The target is an EthD family reductase from Actinomycetes.

Target sequence: MVYKAVSTWSTPTDIVEFEKYYNDVHVPFAARVPGALRLVLTRTSDGFETTPSAFYRVAEMHFESRADFEKATTTQEWADMRQDAGWVHERFGVSLESGLGLQVDAVLDPSGPLPSIESRGKPE

Starting minibinder sequence: DDVAFDAGVLVMRFAKELIRKGLLKSPIYRAKVKYKAEYDKDGNRILVVNLEYDGEPITLIAYLR

The two are predicted to dock like this:
Amino acid sequence: MVYKAVSTWSTPTDIVEFEKYYNDVHVPFAARVPGALRLVLTRTSDGFETTPSAFYRVAEMHFESRADFEKATTTQEWADMRQDAGWVHERFGVSLESGLGLQVDAVLDPSGPLPSIESRGKPE
Amino acid sequence: DDVAFDAGVLVMRFAKELIRKGLLKSPIYRAKVKYKAEYDKDGNRILVVNLEYDGEPITLIAYLR
Repeated sequence: MVYKAVSTWSTPTDIVEFEKYYNDVHVPFAARVPGALRLVLTRTSDGFETTPSAFYRVAEMHFESRADFEKATTTQEWADMRQDAGWVHERFGVSLESGLGLQVDAVLDPSGPLPSIESRGKPE
Repeated sequence: DDVAFDAGVLVMRFAKELIRKGLLKSPIYRAKVKYKAEYDKDGNRILVVNLEYDGEPITLIAYLR
């Protein structure tokens, strides 16, 4: 069972400088957080059908449990990473939105039966 | 309660002021930044940040809400 913290960053005005700082400095701060099982980083490009993406970067930090996450938040490493997040926010003019939750993997089934919704509203 | 985040914002604002004045010559060491939230004499919640820049102690204060 994976408990995760998910954070999104909005699009910075200077993407080149943001990417350099993010990868060279911010991610190393996040990578030091104790008890993390994984740190998963996504850079989005476009939204669906070539629309602008709703968010620019996504970061996921995975823990074995909520308790492990809460323990991690009490550490100096967590505080250092959060301080750097404030620096990033102010320096690059980006917003940060975060959420917490349990990961559940869905079973992929391309051959699965279609869900039945056709009985609703049928005239007799 | 994201006092660490707010401290990072305040430190970056300090760095921007130094840049504007032509005084910033190197990055500020984040490992030497200490911060806390407290109340001033009027009961306002404030952030107090202590840092070392170029060998000198600097104190930054901002209101929290």

All structures and binding outcomes described here were predicted by computer, not measured at the bench.

## Variant 1: M12Y

We began in the binder's first helix, where M12 lay against target W87, E90 and R91. With M12Y, the modelled interface was essentially unchanged. Tyrosine covered the same residues, although binder K16 lost its hold on target E90. The starting design remained the current lead.

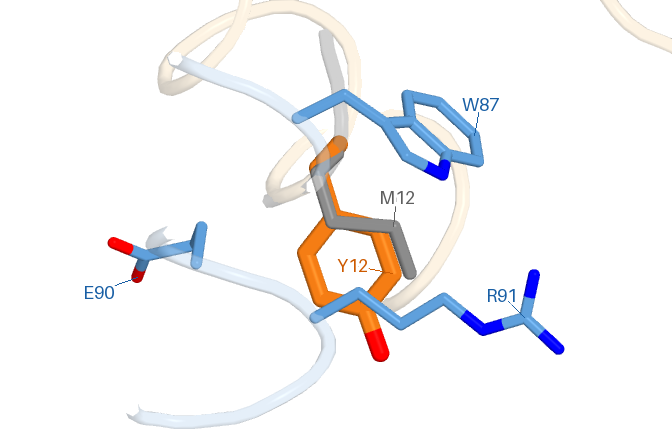
M12Y beside target W87, E90 and R91, with the old side chain gray, the new one orange and target residues blue. Only one of the repeated predictions is pictured each time, with dashes for its possible hydrogen bonds; the text goes by what most predictions agree on, which may be fewer bonds.

## Variant 2: R13Y/K16Y

Binder R13 and K16 both formed salt bridges with target E90, and R13Y/K16Y made both aromatic. The modelled interface deteriorated sharply. The binder could not be placed reliably, perhaps because neutral tyrosines cannot balance the glutamate's charge.

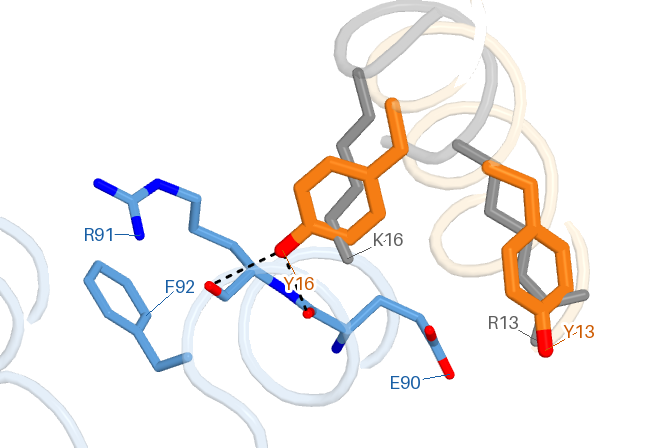
R13Y/K16Y near target E90, R91 and F92.

## Variant 3: F5N/V9E

F5N/V9E replaced a ring resting on target A85, G86, H89 and L96, and a valine touching target G86 and E90. A large deterioration of the modelled interface followed. No convincing binding mode emerged, plausibly because nonpolar packing was lost and a negative charge was introduced beside E90.

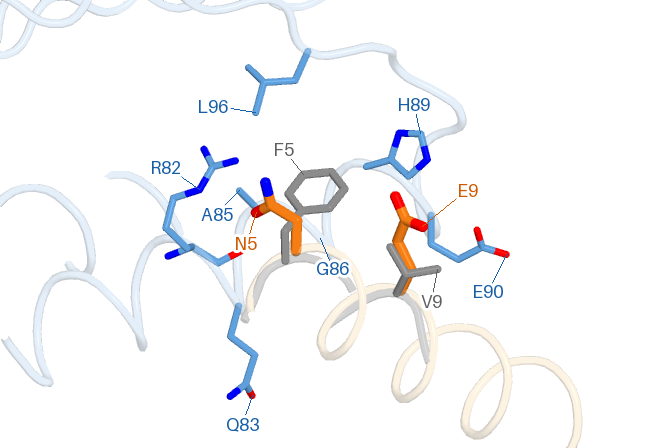
F5N/V9E, overlaid on the earlier pose, near target A85, G86, H89 and E90.

## Variant 4: F5Y

F5Y added only a hydroxyl to that same ring beside target A85, G86, H89 and L96. The modelled interface held steady. Tyrosine hydrogen-bonded to H89 but no longer reached L96, apparently an even trade, and it was not kept.

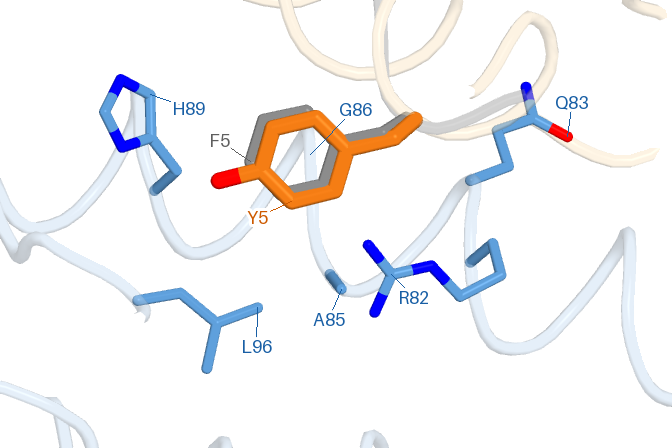
F5Y among target A85, G86, H89 and L96.

## Variant 5: R13K

R13K exchanged one positive residue for another where arginine had touched target E90 and paired with its charge. The modelled interface improved, and this became the current lead. Lysine still touched E90, but without the salt bridge, while binder K16 kept only its salt bridge there. Binder A4 gained contact with target Q83, but it had also done so with F5Y, so the contacts do not readily explain the gain.

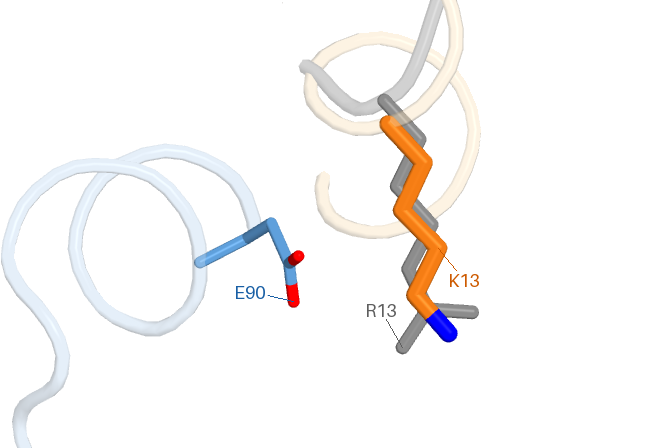
R13K next to target E90.

## Variant 6: F5L/M12Y

F5L/M12Y changed the residues lying on target A85, G86 and H89 and on target W87, E90 and R91, respectively. Here the modelled interface deteriorated greatly. Leucine fell short of H89, and binder A4 and K16 lost their links to target Q83 and E90. Since M12Y alone had been neutral in the starting design, losing the phenyl ring is the likelier cause.

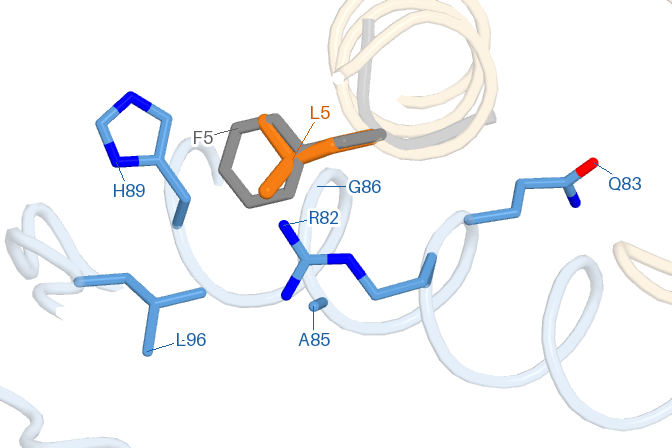
F5L facing target A85, G86 and H89.

## Variant 7: R20K

R20K altered a binder helix residue with no consistent target contact. It made no appreciable difference to the modelled interface. Lysine found no stable partner either, suggesting that this position lies outside the binding surface.

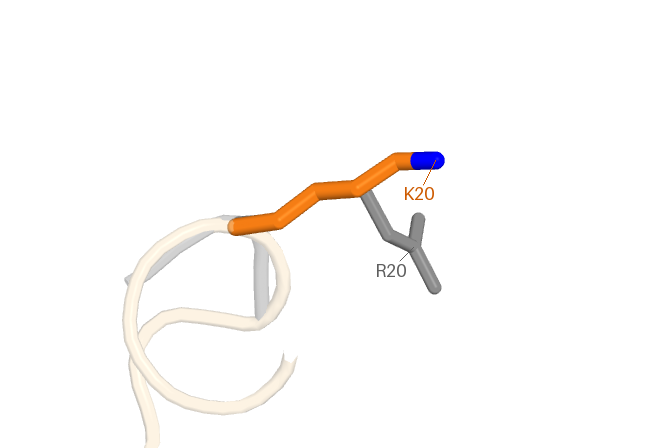
R20K, with no target residue near enough to draw.

## Variant 8: M12Q/K16L

M12Q/K16L replaced the methionine on target W87, E90 and R91 and the lysine paired with E90. The modelled interface suffered a severe deterioration, leaving the binder's position uncertain. A more polar side chain against the tryptophan, the missing positive charge, or both could be responsible.

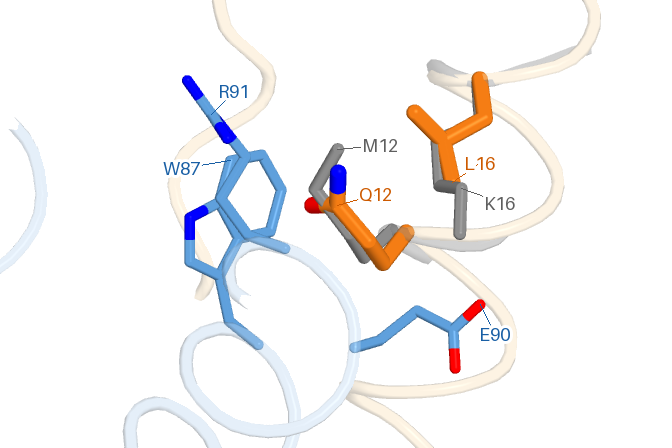
M12Q/K16L, superimposed on the earlier pose, beside target W87, E90 and R91.

## Variant 9: D2W/F5Y/K16R

Binder D2 and K16 formed salt bridges with target R82 and E90, while F5 covered target A85, G86 and H89. With D2W/F5Y/K16R, the modelled interface deteriorated. The new arginine kept the E90 bridge and tyrosine hydrogen-bonded to H89, but tryptophan only grazed R82. That lost charge pair is a reasonable suspect, though it was not tested alone.

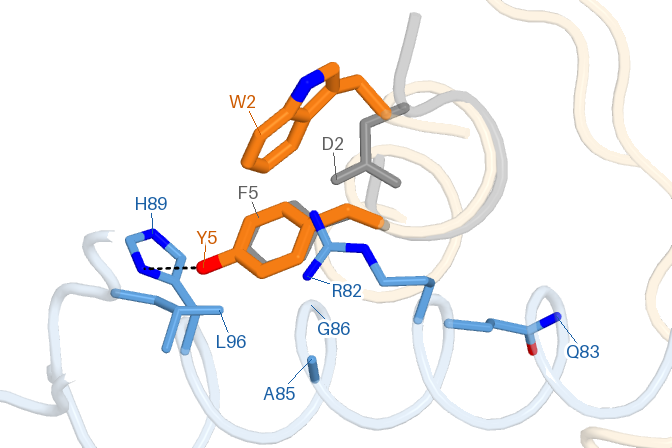
D2W/F5Y near target R82, H89 and L96.

## Variant 10: A4N/Y35L

A4N/Y35L changed an alanine tucked against target A79, R82 and Q83, and a strand tyrosine that brushed A79 and Q83. The modelled interface deteriorated markedly, and no dependable pose was found. Asparagine may be too large or polar for the alanine's niche, although the strand substitution could also matter.

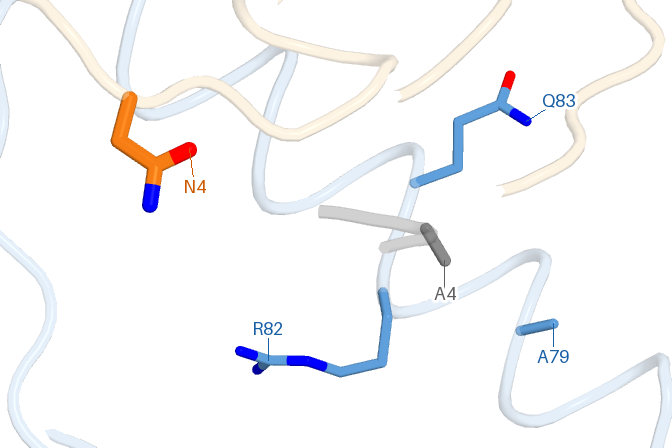
A4N, laid onto the earlier pose, against target A79, R82 and Q83.

## Variant 11: F5A/V9Y

F5A/V9Y shrank the residue on target A85, G86 and H89 and enlarged its neighbour on target G86 and E90. The result was a steep deterioration of the modelled interface, with no trustworthy placement. Glycine lets a partner helix approach closely, so tyrosine may have crowded G86 while alanine left a gap.

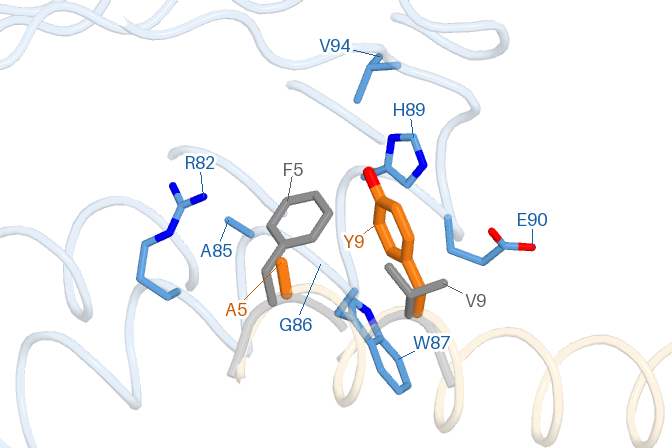
F5A/V9Y, overlaid on the earlier pose, near target G86, H89 and E90.

## Variant 12: F5I/K13N/K16Q

F5I/K13N/K16Q removed the ring beside target A85, G86 and H89, together with the lysines engaging target E90. The modelled interface deteriorated heavily. The prediction could not settle on a pose, possibly because aromatic packing and charge pairing disappeared together.

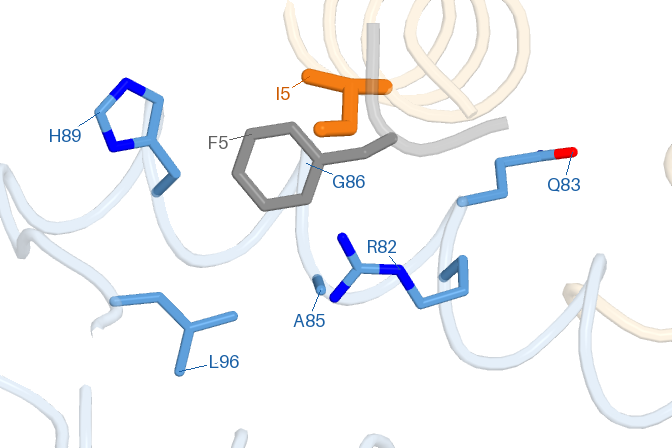
F5I beside target A85, G86 and H89.

## Variant 13: I28N

In a binder loop, I28N replaced an isoleucine that had no lasting target contact. The modelled interface stayed about level. Asparagine skimmed target W87 and R91, binder P27 met R91, and binder K16 engaged target E90 more fully. Binder V11 left W87, perhaps offsetting those gains, and the current lead was retained.

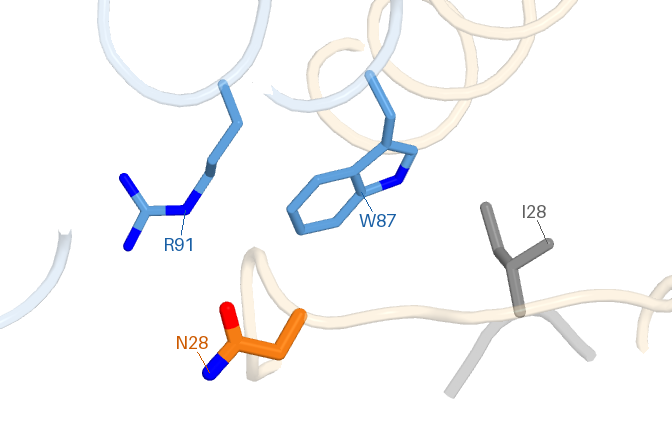
I28N near target W87 and R91, with the old binder laid onto the new pose.

## Variant 14: K13R/I28N/A31P

K13R/I28N/A31P restored arginine where lysine touched target E90, and changed two loop residues without stable target contacts. The modelled interface improved greatly, making this the current lead.

Binder R13 regained its salt bridge to E90, and K16 its hydrogen bond to that residue's backbone. Binder N28 and the backbone of P27 hydrogen-bonded to target R91, although V11 lost contact with target W87. The new proline had no steady partner but may have stiffened the loop. Since I28N alone was neutral and lysine had earlier beaten arginine, the gain probably depends on proline or on the combination.

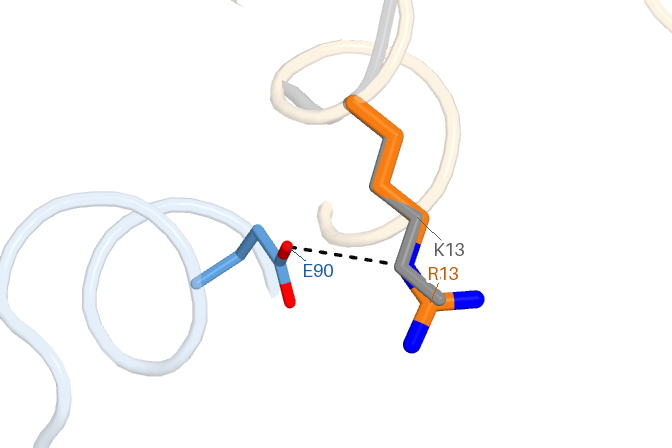
K13R alongside target E90.

## Variant 15: M12H/V33A

Binder M12 still lay on target W87, E90 and R91, while V33 lightly touched target Q83. With M12H/V33A, the modelled interface improved, and both substitutions entered the current lead. Histidine kept methionine's partners, the binder's A33 backbone and R30 hydrogen-bonded to Q83, and binder V11 returned to W87. The smaller alanine may let the loop approach more closely, but neither substitution was tried alone.

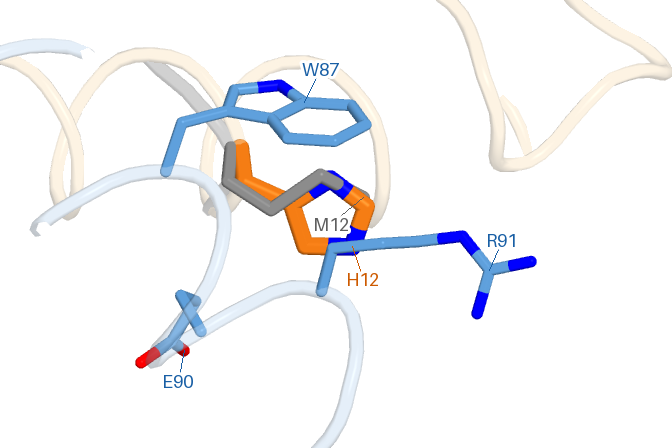
M12H against target W87, E90 and R91.

## Variant 16: G8V/K16E/R30Y

Next came G8V/K16E/R30Y. Binder G8 had brushed target Q83, G86 and W87, and K16 had paired with target E90. Binder R30 had salt-bridged target D84, hydrogen-bonded to Y21 and Q83, and leaned on W87. The modelled interface deteriorated drastically. The binder shifted pose, with V8 on target V25 and F29, E16 near the like charge of target D80, and Y30 on target G86, W87 and E90. Crowding and lost charge pairs probably disfavored the original arrangement.

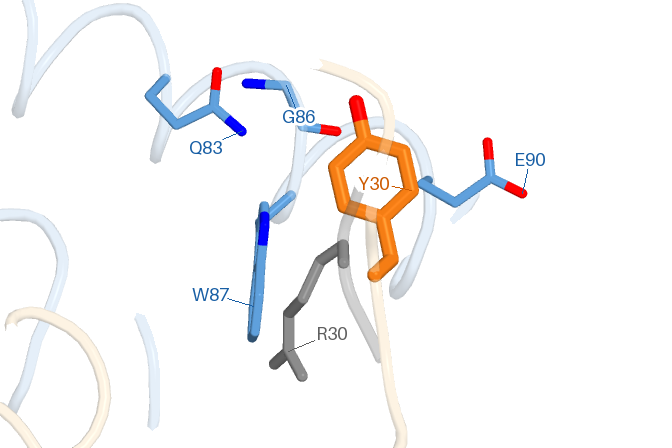
R30Y near target G86, W87 and E90, with the old binder laid onto the new pose.

## Variant 17: A4Y/N28Y/R30H

A4Y/N28Y/R30H replaced the alanine against target A79, R82 and Q83, the asparagine bonded to target R91, and the arginine bridging to target D84. The modelled interface deteriorated by a wide margin, with no credible pose. Bulky tyrosines may not fit, and histidine lacks arginine's reach and dependable charge.

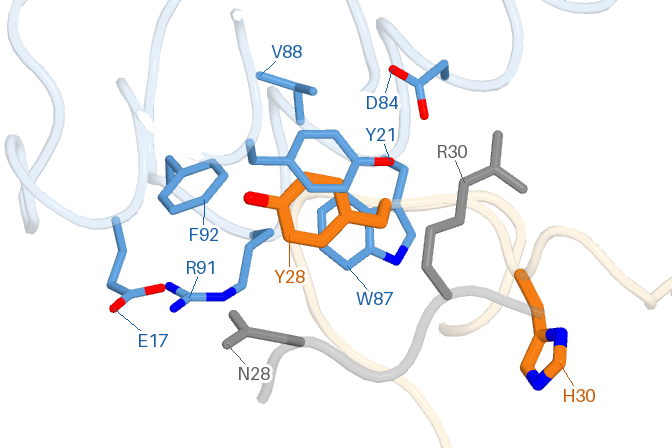
N28Y/R30H, superimposed on the earlier pose, near target Y21, D84, W87 and R91.

## Variant 18: H12E/N28E

H12E/N28E put acids where histidine touched target W87, E90 and R91 and asparagine bonded to R91. A major deterioration of the modelled interface resulted. Binder E12 kept its neighbours and hydrogen-bonded to W87, but E28 found no stable partner, and the backbone bonds from binder P27 and Y29 to R91 and W87 vanished. Loop disruption and repulsion from E90 may both have contributed.

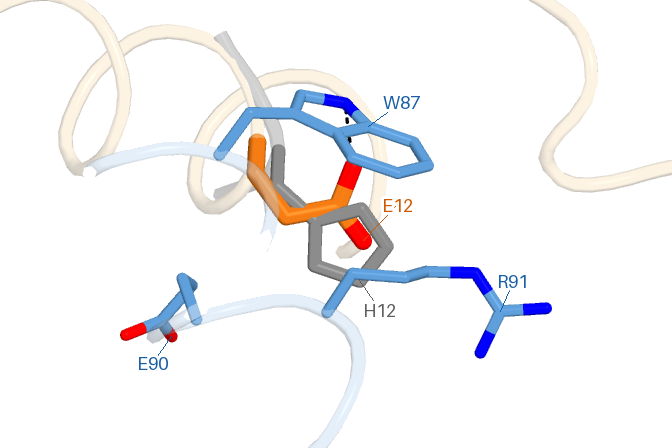
H12E among target W87, E90 and R91.

## Variant 19: F5A/R30K/Y35W

F5A/R30K/Y35W changed the ring on target A85, G86 and H89, the arginine linking target Y21, Q83, D84 and W87, and the tyrosine skimming target A79 and Q83. The modelled interface deteriorated. Lysine retained D84 and W87 but lost the hydrogen bonds, while alanine and tryptophan made only glancing contact. Reduced packing and bonding probably explain the decline.

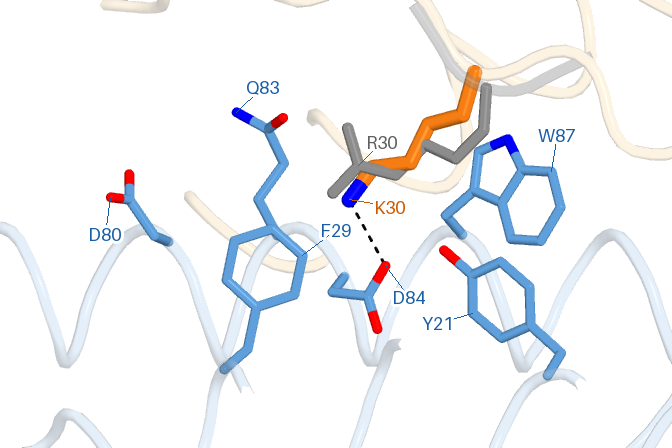
R30K beside target Y21, Q83, D84 and W87.

## What this target wants

The best design was variant 15, whose modelled interface was confidently predicted and greatly improved over the start. It carried M12H/I28N/A31P/V33A, with position 13 back at arginine.

Final sequence: DDVAFDAGVLVHRFAKELIRKGLLKSPNYRPKAKYKAEYDKDGNRILVVNLEYDGEPITLIAYLR

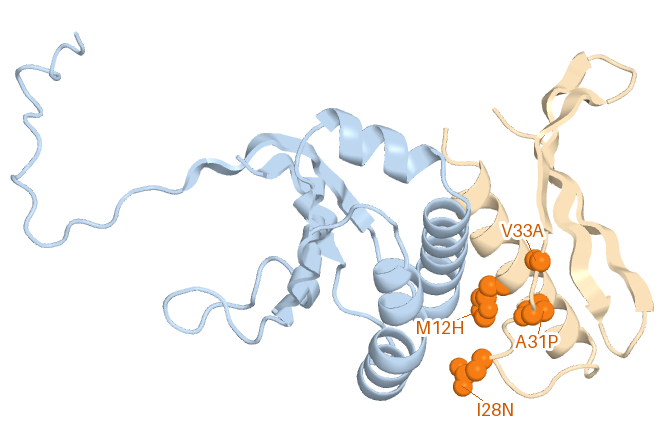
The final complex, with the target pale blue, the binder pale orange and side chains differing from the start as orange spheres.

Along the binder helix, the predictions favor a small residue at 4, an aromatic ring at 5 against target A85, G86 and H89, and compact nonpolar residues at 9 and 11 against target G86 and W87. Position 12 accommodated methionine, tyrosine or histidine beside W87. Around this packing, they favor complementary charges: an acid at binder position 2 for target R82, and positive residues at 13 and 16 for target E90.

In the binder loop, they favor R30 reaching target Y21, Q83 and D84, N28 bonding to target R91, and a backbone that hydrogen-bonds to target Q83, W87 and R91, as it did with P31 and A33 present.

Most setbacks combined several substitutions, so individual blame is tentative. Still, the predictions argue against losing the ring at binder position 5, adding bulk at 4, 8 or 9, placing acids near target E90, or replacing the arginine at binder position 30.